Scientist: The target is a DUF2383 domain-containing protein from Burkholderiaceae: MTNAQGQIVGTLNHLIEVGKDGELSCTTGAREVHNPEIRAILTGTAESCRASVMELQALVTSLGAEPRDRGSMGGTLHRGWMEVLHVIAPHNDDAVLQLCERDEETAKREYQSALTRDMPPEIRAVVQRQYEGIQWHHDRIHAMRGMQIH

The starting nanobody, numbered sequentially rather than by an antibody scheme, is: QVQLQESGGGLVQAGGSLRLSCTTSGFTNSFYIMSWFRQAPGEEREFVGEIIVVLGTTRYADSVKGRFTISRDNAKNTFYLQMNSLKTEDTAVYYCARRGATPTPYGAVAVIGPWGQGTQVTVSS

The two are predicted to dock like this:
């Protein structure tokens, strides 16, 4: 594996990790919320994360490398305290949205970072499109949080 | 529907050269590996070499390294296998195949195919 190839694979695998964390958070959040409009938004975000991860995994495989298949260690801790919210917080939809928004903000930052690196134009186009999808889902979650405060 | 067709095979004397072609259709992006394999009668298919298309990176089996070269035309619809310094043990049917991945709910699954029909290379002493 060349140094440039290894850097691209490493970047894509990091984005897979980030996407897996987002998918888990939004899937868990969708189960916990009561407002059906919020549940639909989180379900859609989770599906988008899943689709993006699968696309990146296929891309890494097409480069002859092993794609990452798990989220981060931080994602494990994140999922654990969402379970605590289920037990002790009185069905607080905004708390769930806040957690999902935080993961989307992390994803935005990591995609922005990835896009500053050198990569083949066809690969860059994939990452750019997924970044734009993340921005769209983040904005919907953020807007919904503004409604919940009132 | 990806389709592949090999051509350029024939009879050549040891030490000679041939260029095989793999003409492709139905490819919409560069996210795949194009591989060459060969199969002599009574033997399993043997890896010859490959190109990671989006990167242009190639690798070869030890038995052909330094003698065979993979390239692609400017129109991006034909891959070539340039075979130099041919030996009698290079006699085989040569195949090209796409290697890629299909997303599944459980992750990406590596796939190989479709295969072309193959083109016969015969190297005489």
């Amino acid at each position: 594996m060349t140094n440039a190839q290894g850097q691209i694979v490493g970047t894509l695998n990091h984005l897979i990790e980030v996407g897996k964390d987002g998918e888990l958070s939004c899937t868990t959040g969708a189960r916990e919320v009561h407002n059906p409009e919020i549940r639909a938004i989180l379900t859609g975000t989770a599906e988008s994360c899943r689709a993006s991860v699968m696309e990146l995994q296929a891309l890494v495989t097409s480069l002859g490398a092993e794609p990452r298949d798990r989220g981060s260690m931080g994602g494990t801790l994140h999922r654990g305290w969402m379970e605590v919210l289920h037990v002790i917080a009185p069905h607080n939809d905004d708390a769930v949205l806040q957690l999902c928004e935080r993961d989307e903000e992390t994803a935005k930052r990591e995609y922005q970072s990835a896009l500053t690196r050198d990569m083949p134009p066809e690969i860059r186009a994939v990452v750019q499109r997924q970044y734009e999808g993340i921005q769209w889902h983040h904005d919907r979650i953020h807007a919904m949080r503004g409604m919940q405060i009132h | 529907q990806v389709q592949l067709q090999e051509s350029g095979g024939g009879l050549v004397q040891a030490g000679g050269s041939l260029r095989l072609s793999c003409t492709t259709s139905g490819f919409t992006n560069s996210f795949y590996i194009m591989s060459w394999f060969r199969q002599a009668p009574g033997e399993e298919r043997e890896f010859v070499g490959e190109i990671i298309v989006v990167l242009g990176t190639t690798r070869y089996a030890d038995s052909v390294k330094g003698r065979f070269t993979i390239s692609r035309d400017n129109a991006k619809n034909t891959f070539y296998l340039q075979m130099n310094s041919l030996k009698t043990e290079d006699t085989a049917v040569y195949y090209c195949a796409r290697r890629g991945a299909t997303p599944t709910p459980y992750g990406a699954v590596a796939v190989i195919g479709p295969w072309g029909q193959g083109t016969q290379v015969t190297v005489s002493s």

All structures and outcomes here are computed predictions, with no binding measurements behind them.

What does S to N at position 30 in the binder's CDR1 do?

Colleague: It is predicted to be neutral. S30 hydrogen-bonds to target E122, partly through the backbone. Asparagine, also polar, keeps hydrogen bonding but trades the backbone bond for packing, and binder V54 now touches E122 too. The starting design remains the running best.

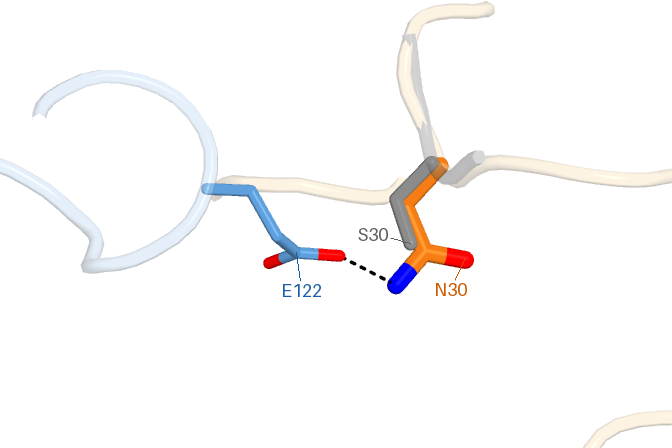
S to N at position 30 beside target E122, with the old side chain gray, the new orange and target residues blue. Dashes in these pictures mark polar contacts in a single prediction; a bond that most other predictions lack is treated as absent in the text.

Scientist: And I to D at position 33 in CDR1?

Colleague: That mutant scores far below the start. I33 rests against target S62, whereas with aspartate no reliable binding pose emerges. Burying a charge there may cost too much.

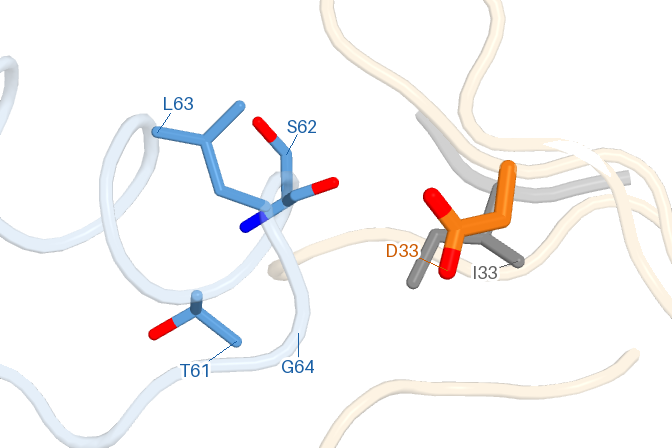
I to D at position 33, overlaid on the earlier pose, near target T61, S62 and L63.

Scientist: What about A to I at position 101 in CDR3?

Colleague: It is computed to be strongly unfavorable. A101 fits against A58 and T61 on a target helix, and the mutant cannot be placed with confidence. A branched side chain probably lacks room.

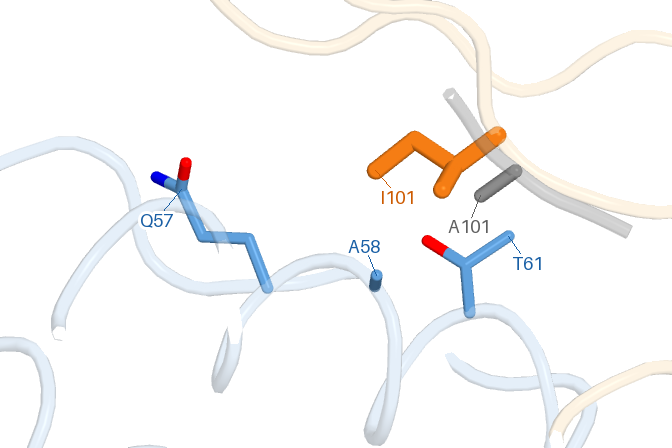
A to I at position 101, with target Q57, A58 and T61.

Scientist: Suppose we combine T to N at position 57 in CDR2 with A to Y at 101 and P to W at 105 in CDR3?

Colleague: This is expected to hurt badly, and the pose becomes uncertain. Originally, binder T57 has no stable contact and P105 only grazes target R50 and M54. Crowding at 101 is again plausible, though the replacements aren't separated.

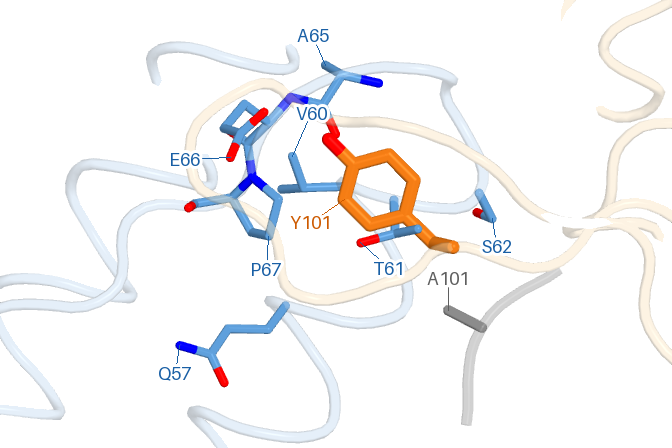
A to Y at position 101, overlaid on the earlier pose, near target Q57, V60 and T61.

Scientist: How about F to R at position 31 in CDR1, with P to D at 105 and A to W at 108 in CDR3?

Colleague: Together they are predicted to diminish binding sharply. F31 nestles among target L59, E122, I123 and V126, while A108 meets target Q57 and A58. No dependable complex remains. Charge in F31's largely hydrophobic patch could be responsible, but so could either other replacement.

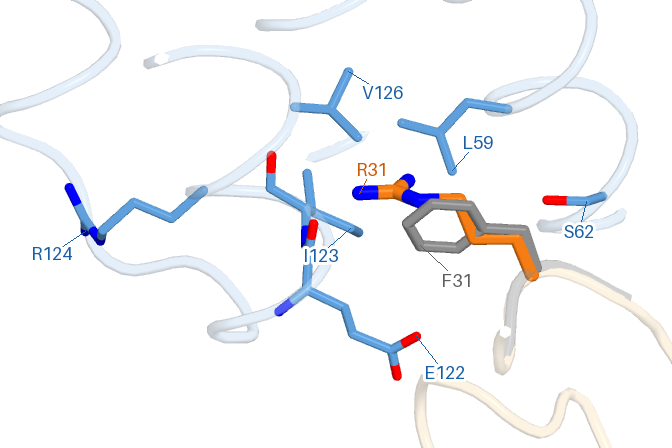
F to R at position 31, overlaid on the earlier pose, near target L59, E122, I123 and V126.

Scientist: And F to W at position 31, P to R at 105 and A to S at 108?

Colleague: This also scores far below the start, with no trustworthy pose. Tryptophan may be too big for F31's site, and serine may pack less well than A108, but their effects can't be disentangled from arginine's.

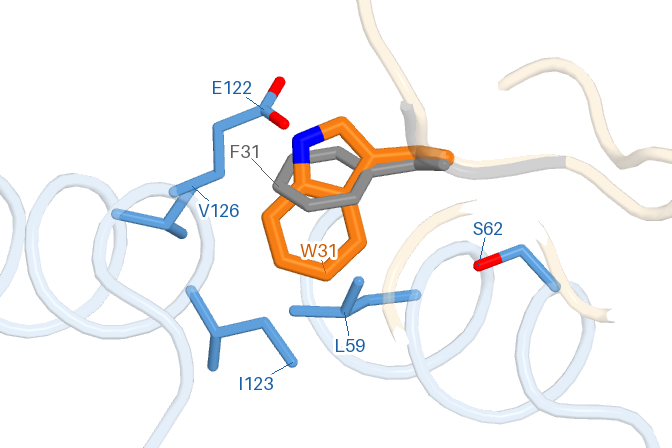
F to W at position 31, overlaid on the earlier pose, near target L59, I123 and V126.

Scientist: What does F to Y at position 31 do alone?

Colleague: It is predicted to be highly deleterious. One added hydroxyl leaves the binder's placement unresolved, suggesting that the patch around target L59, I123 and V126 tolerates little extra size or polarity.

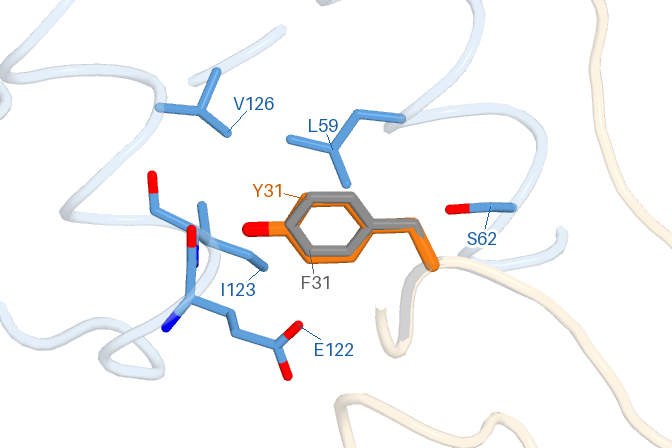
F to Y at position 31, overlaid on the earlier pose, near target L59, I123 and V126.

Scientist: Within CDR1, what about S to N at position 30, F to Q at 31 and Y to E at 32?

Colleague: The combination is computed to be very unfavorable and yields no convincing pose. N30 alone is neutral and Y32 only brushes target S62, so I suspect the lost F31 ring, without excluding the new charge.

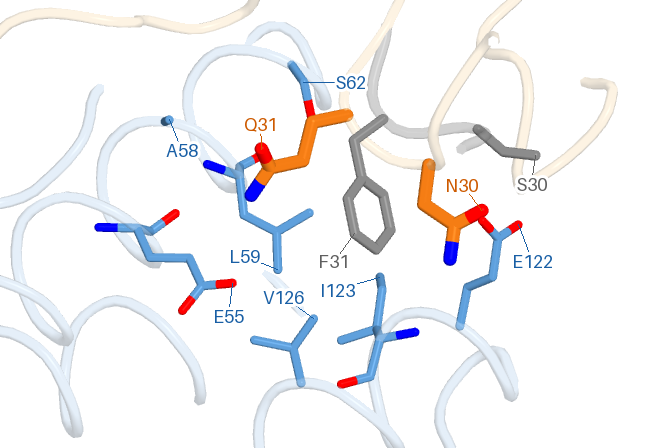
F to Q at position 31 and S to N at 30, overlaid on the earlier pose, near target L59, E122 and I123.

Scientist: And Y to N at position 32, with V to A at 54 and L to Y at 55 in CDR2?

Colleague: These are expected to hurt greatly. V54 lies against target P120 and I123, and L55 against target Q5 and L63. Shrinking one and enlarging the other may spoil the hydrophobic fit, but the mutant's pose is too uncertain to tell.

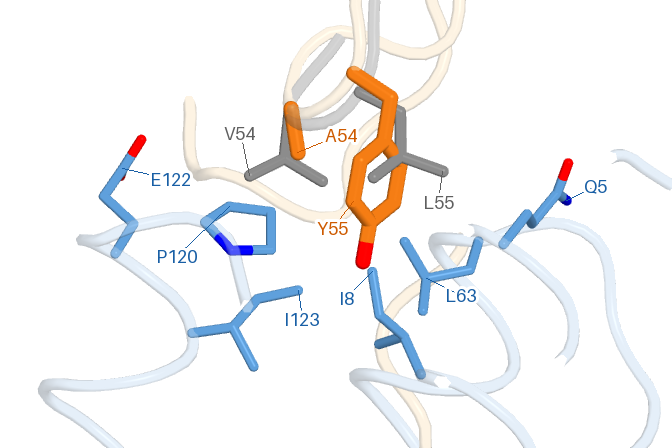
L to Y at position 55 and V to A at 54, overlaid on the earlier pose, near target Q5, L63, P120 and I123.

Scientist: What happens with A to V at position 108?

Colleague: It is predicted to boost binding. Valine keeps alanine's contacts with target Q57 and A58 and also reaches M54. That hydrophobic contact apparently outweighs binder P103 losing touch with A58. This becomes the running best.

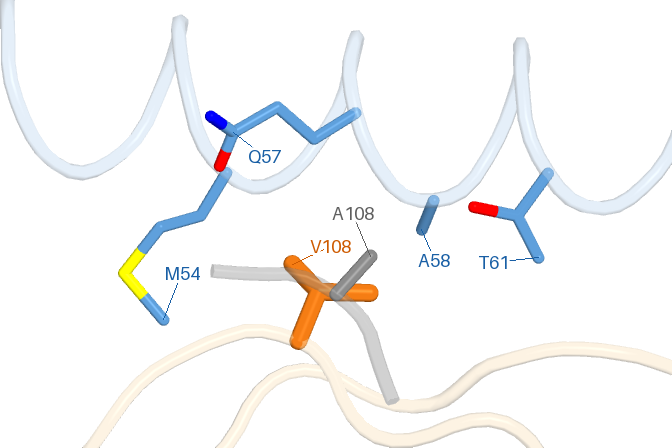
A to V at position 108, with target M54, Q57 and A58.

Scientist: On that background, what about T to V at position 102 in CDR3?

Colleague: It scores about level with the running best. Neither residue touches the target consistently, which probably explains the indifference. T102 stays.

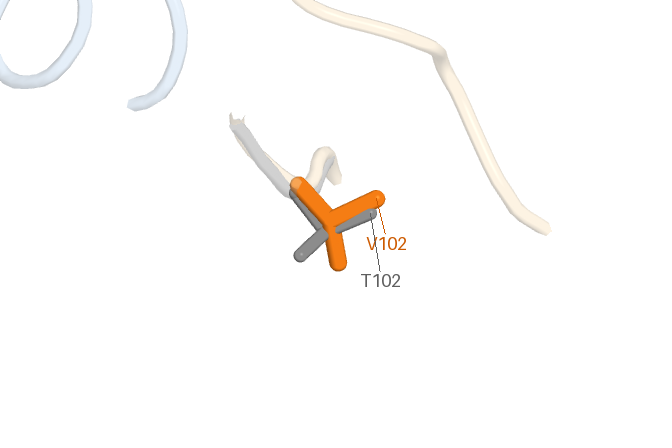
T to V at position 102, with no target residue close enough to draw.

Scientist: And its neighbor, P to I at position 103?

Colleague: That is predicted to be beneficial, so I103 joins V108 in the running best. Both proline and isoleucine lean on target M54, so the contacts alone don't explain the gain. Isoleucine might fit the methionine better or free the loop's backbone.

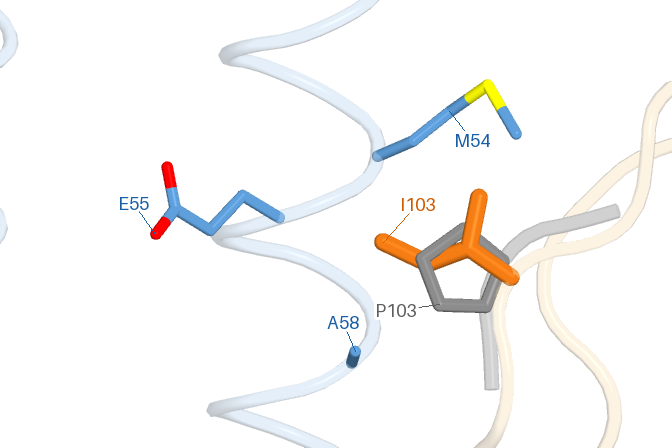
P to I at position 103, with target M54, E55 and A58.

Scientist: How does A to L at position 101 fare?

Colleague: It scores far below the running best. Alanine's fit against target A58 and T61 gives way to an unreliable pose. As with isoleucine, bulk is the likely problem.

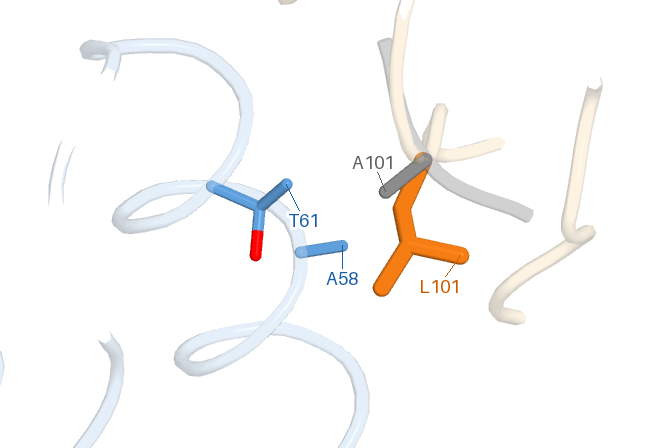
A to L at position 101, with target A58 and T61.

Scientist: What about going back, V to A at position 108?

Colleague: That is computed to be unfavorable. Alanine holds target Q57 and A58 but loses M54, supporting the idea that valine's reach matters. V108 stays.

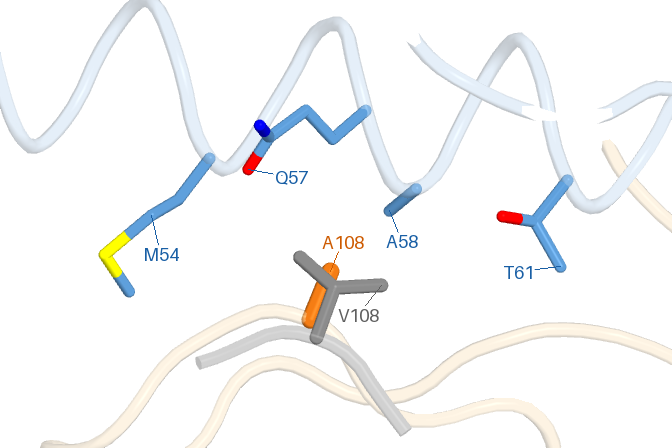
V to A at position 108, with target M54, Q57 and A58.

Scientist: And G to H at position 100 in CDR3?

Colleague: It is expected to make little difference. Glycine only skims target T61 and histidine finds no lasting partner, so little seems at stake. The running best is unchanged.

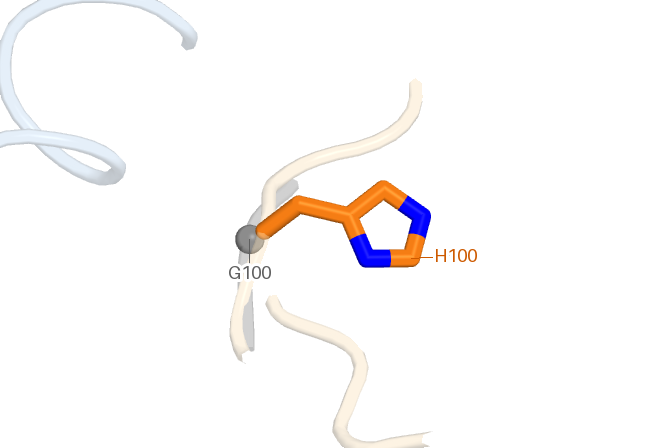
G to H at position 100, with no target residue close enough to draw.

Scientist: What if G to H at position 100 comes with A to G at 101 and A to S at 110, all in CDR3?

Colleague: This mutant scores above the running best and replaces it. G101 exchanges alanine's packing against target A58 and T61 for a backbone hydrogen bond to target S62. H100 hardly touches S62, and S110, like alanine before it, grazes T61. Elsewhere, binder F31 gains a backbone hydrogen bond to S62, I52 reaches target Q5 and L55 reaches target I8, while P105 loses a backbone hydrogen bond to target R50. Glycine may let the loop settle closer, but no mutant isolates it.

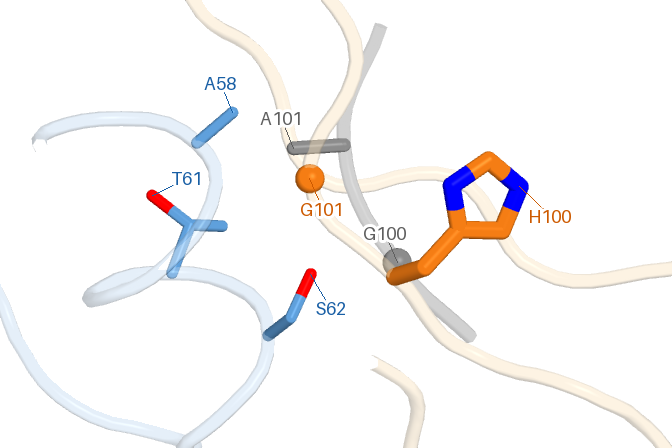
A to G at position 101 and G to H at 100, with target A58, T61 and S62.

Scientist: Which design is best overall?

Colleague: That one, carrying H100, G101, I103, V108 and S110. It scores far above the start, with a confidently predicted interface: QVQLQESGGGLVQAGGSLRLSCTTSGFTNSFYIMSWFRQAPGEEREFVGEIIVVLGTTRYADSVKGRFTISRDNAKNTFYLQMNSLKTEDTAVYYCARRHGTITPYGVVSVIGPWGQGTQVTVSS

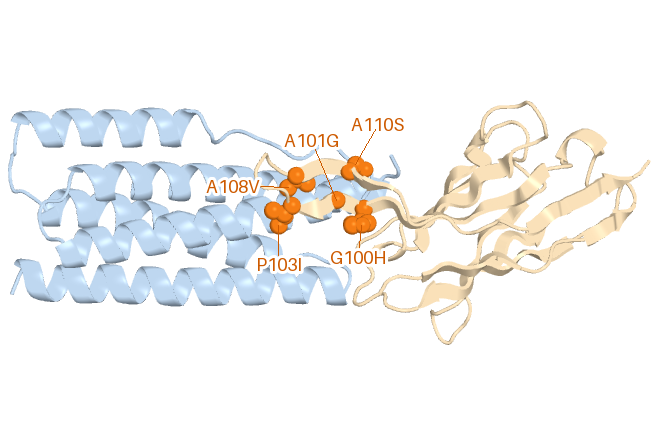
The final complex, with the target pale blue, the binder pale orange and side chains that differ from the start as orange spheres.

Scientist: So what does this target want from a binder?

Colleague: The predictions favor closely fitted, mostly hydrophobic contact with its helices. In CDR1, that means phenylalanine at 31 against target L59, I123 and V126, isoleucine at 33, and serine or asparagine at 30 bonding to target E122. In CDR2, aliphatic I52, V54 and L55 cover target Q5, I8, L63, P120 and I123, though none is varied alone. In CDR3, they favor isoleucine at 103 and valine at 108 around target M54, with a tiny residue at 101 beside target S62. They disfavor bulk at 101, aspartate at 33, shrinking 108 to alanine, and replacing F31, even with tyrosine.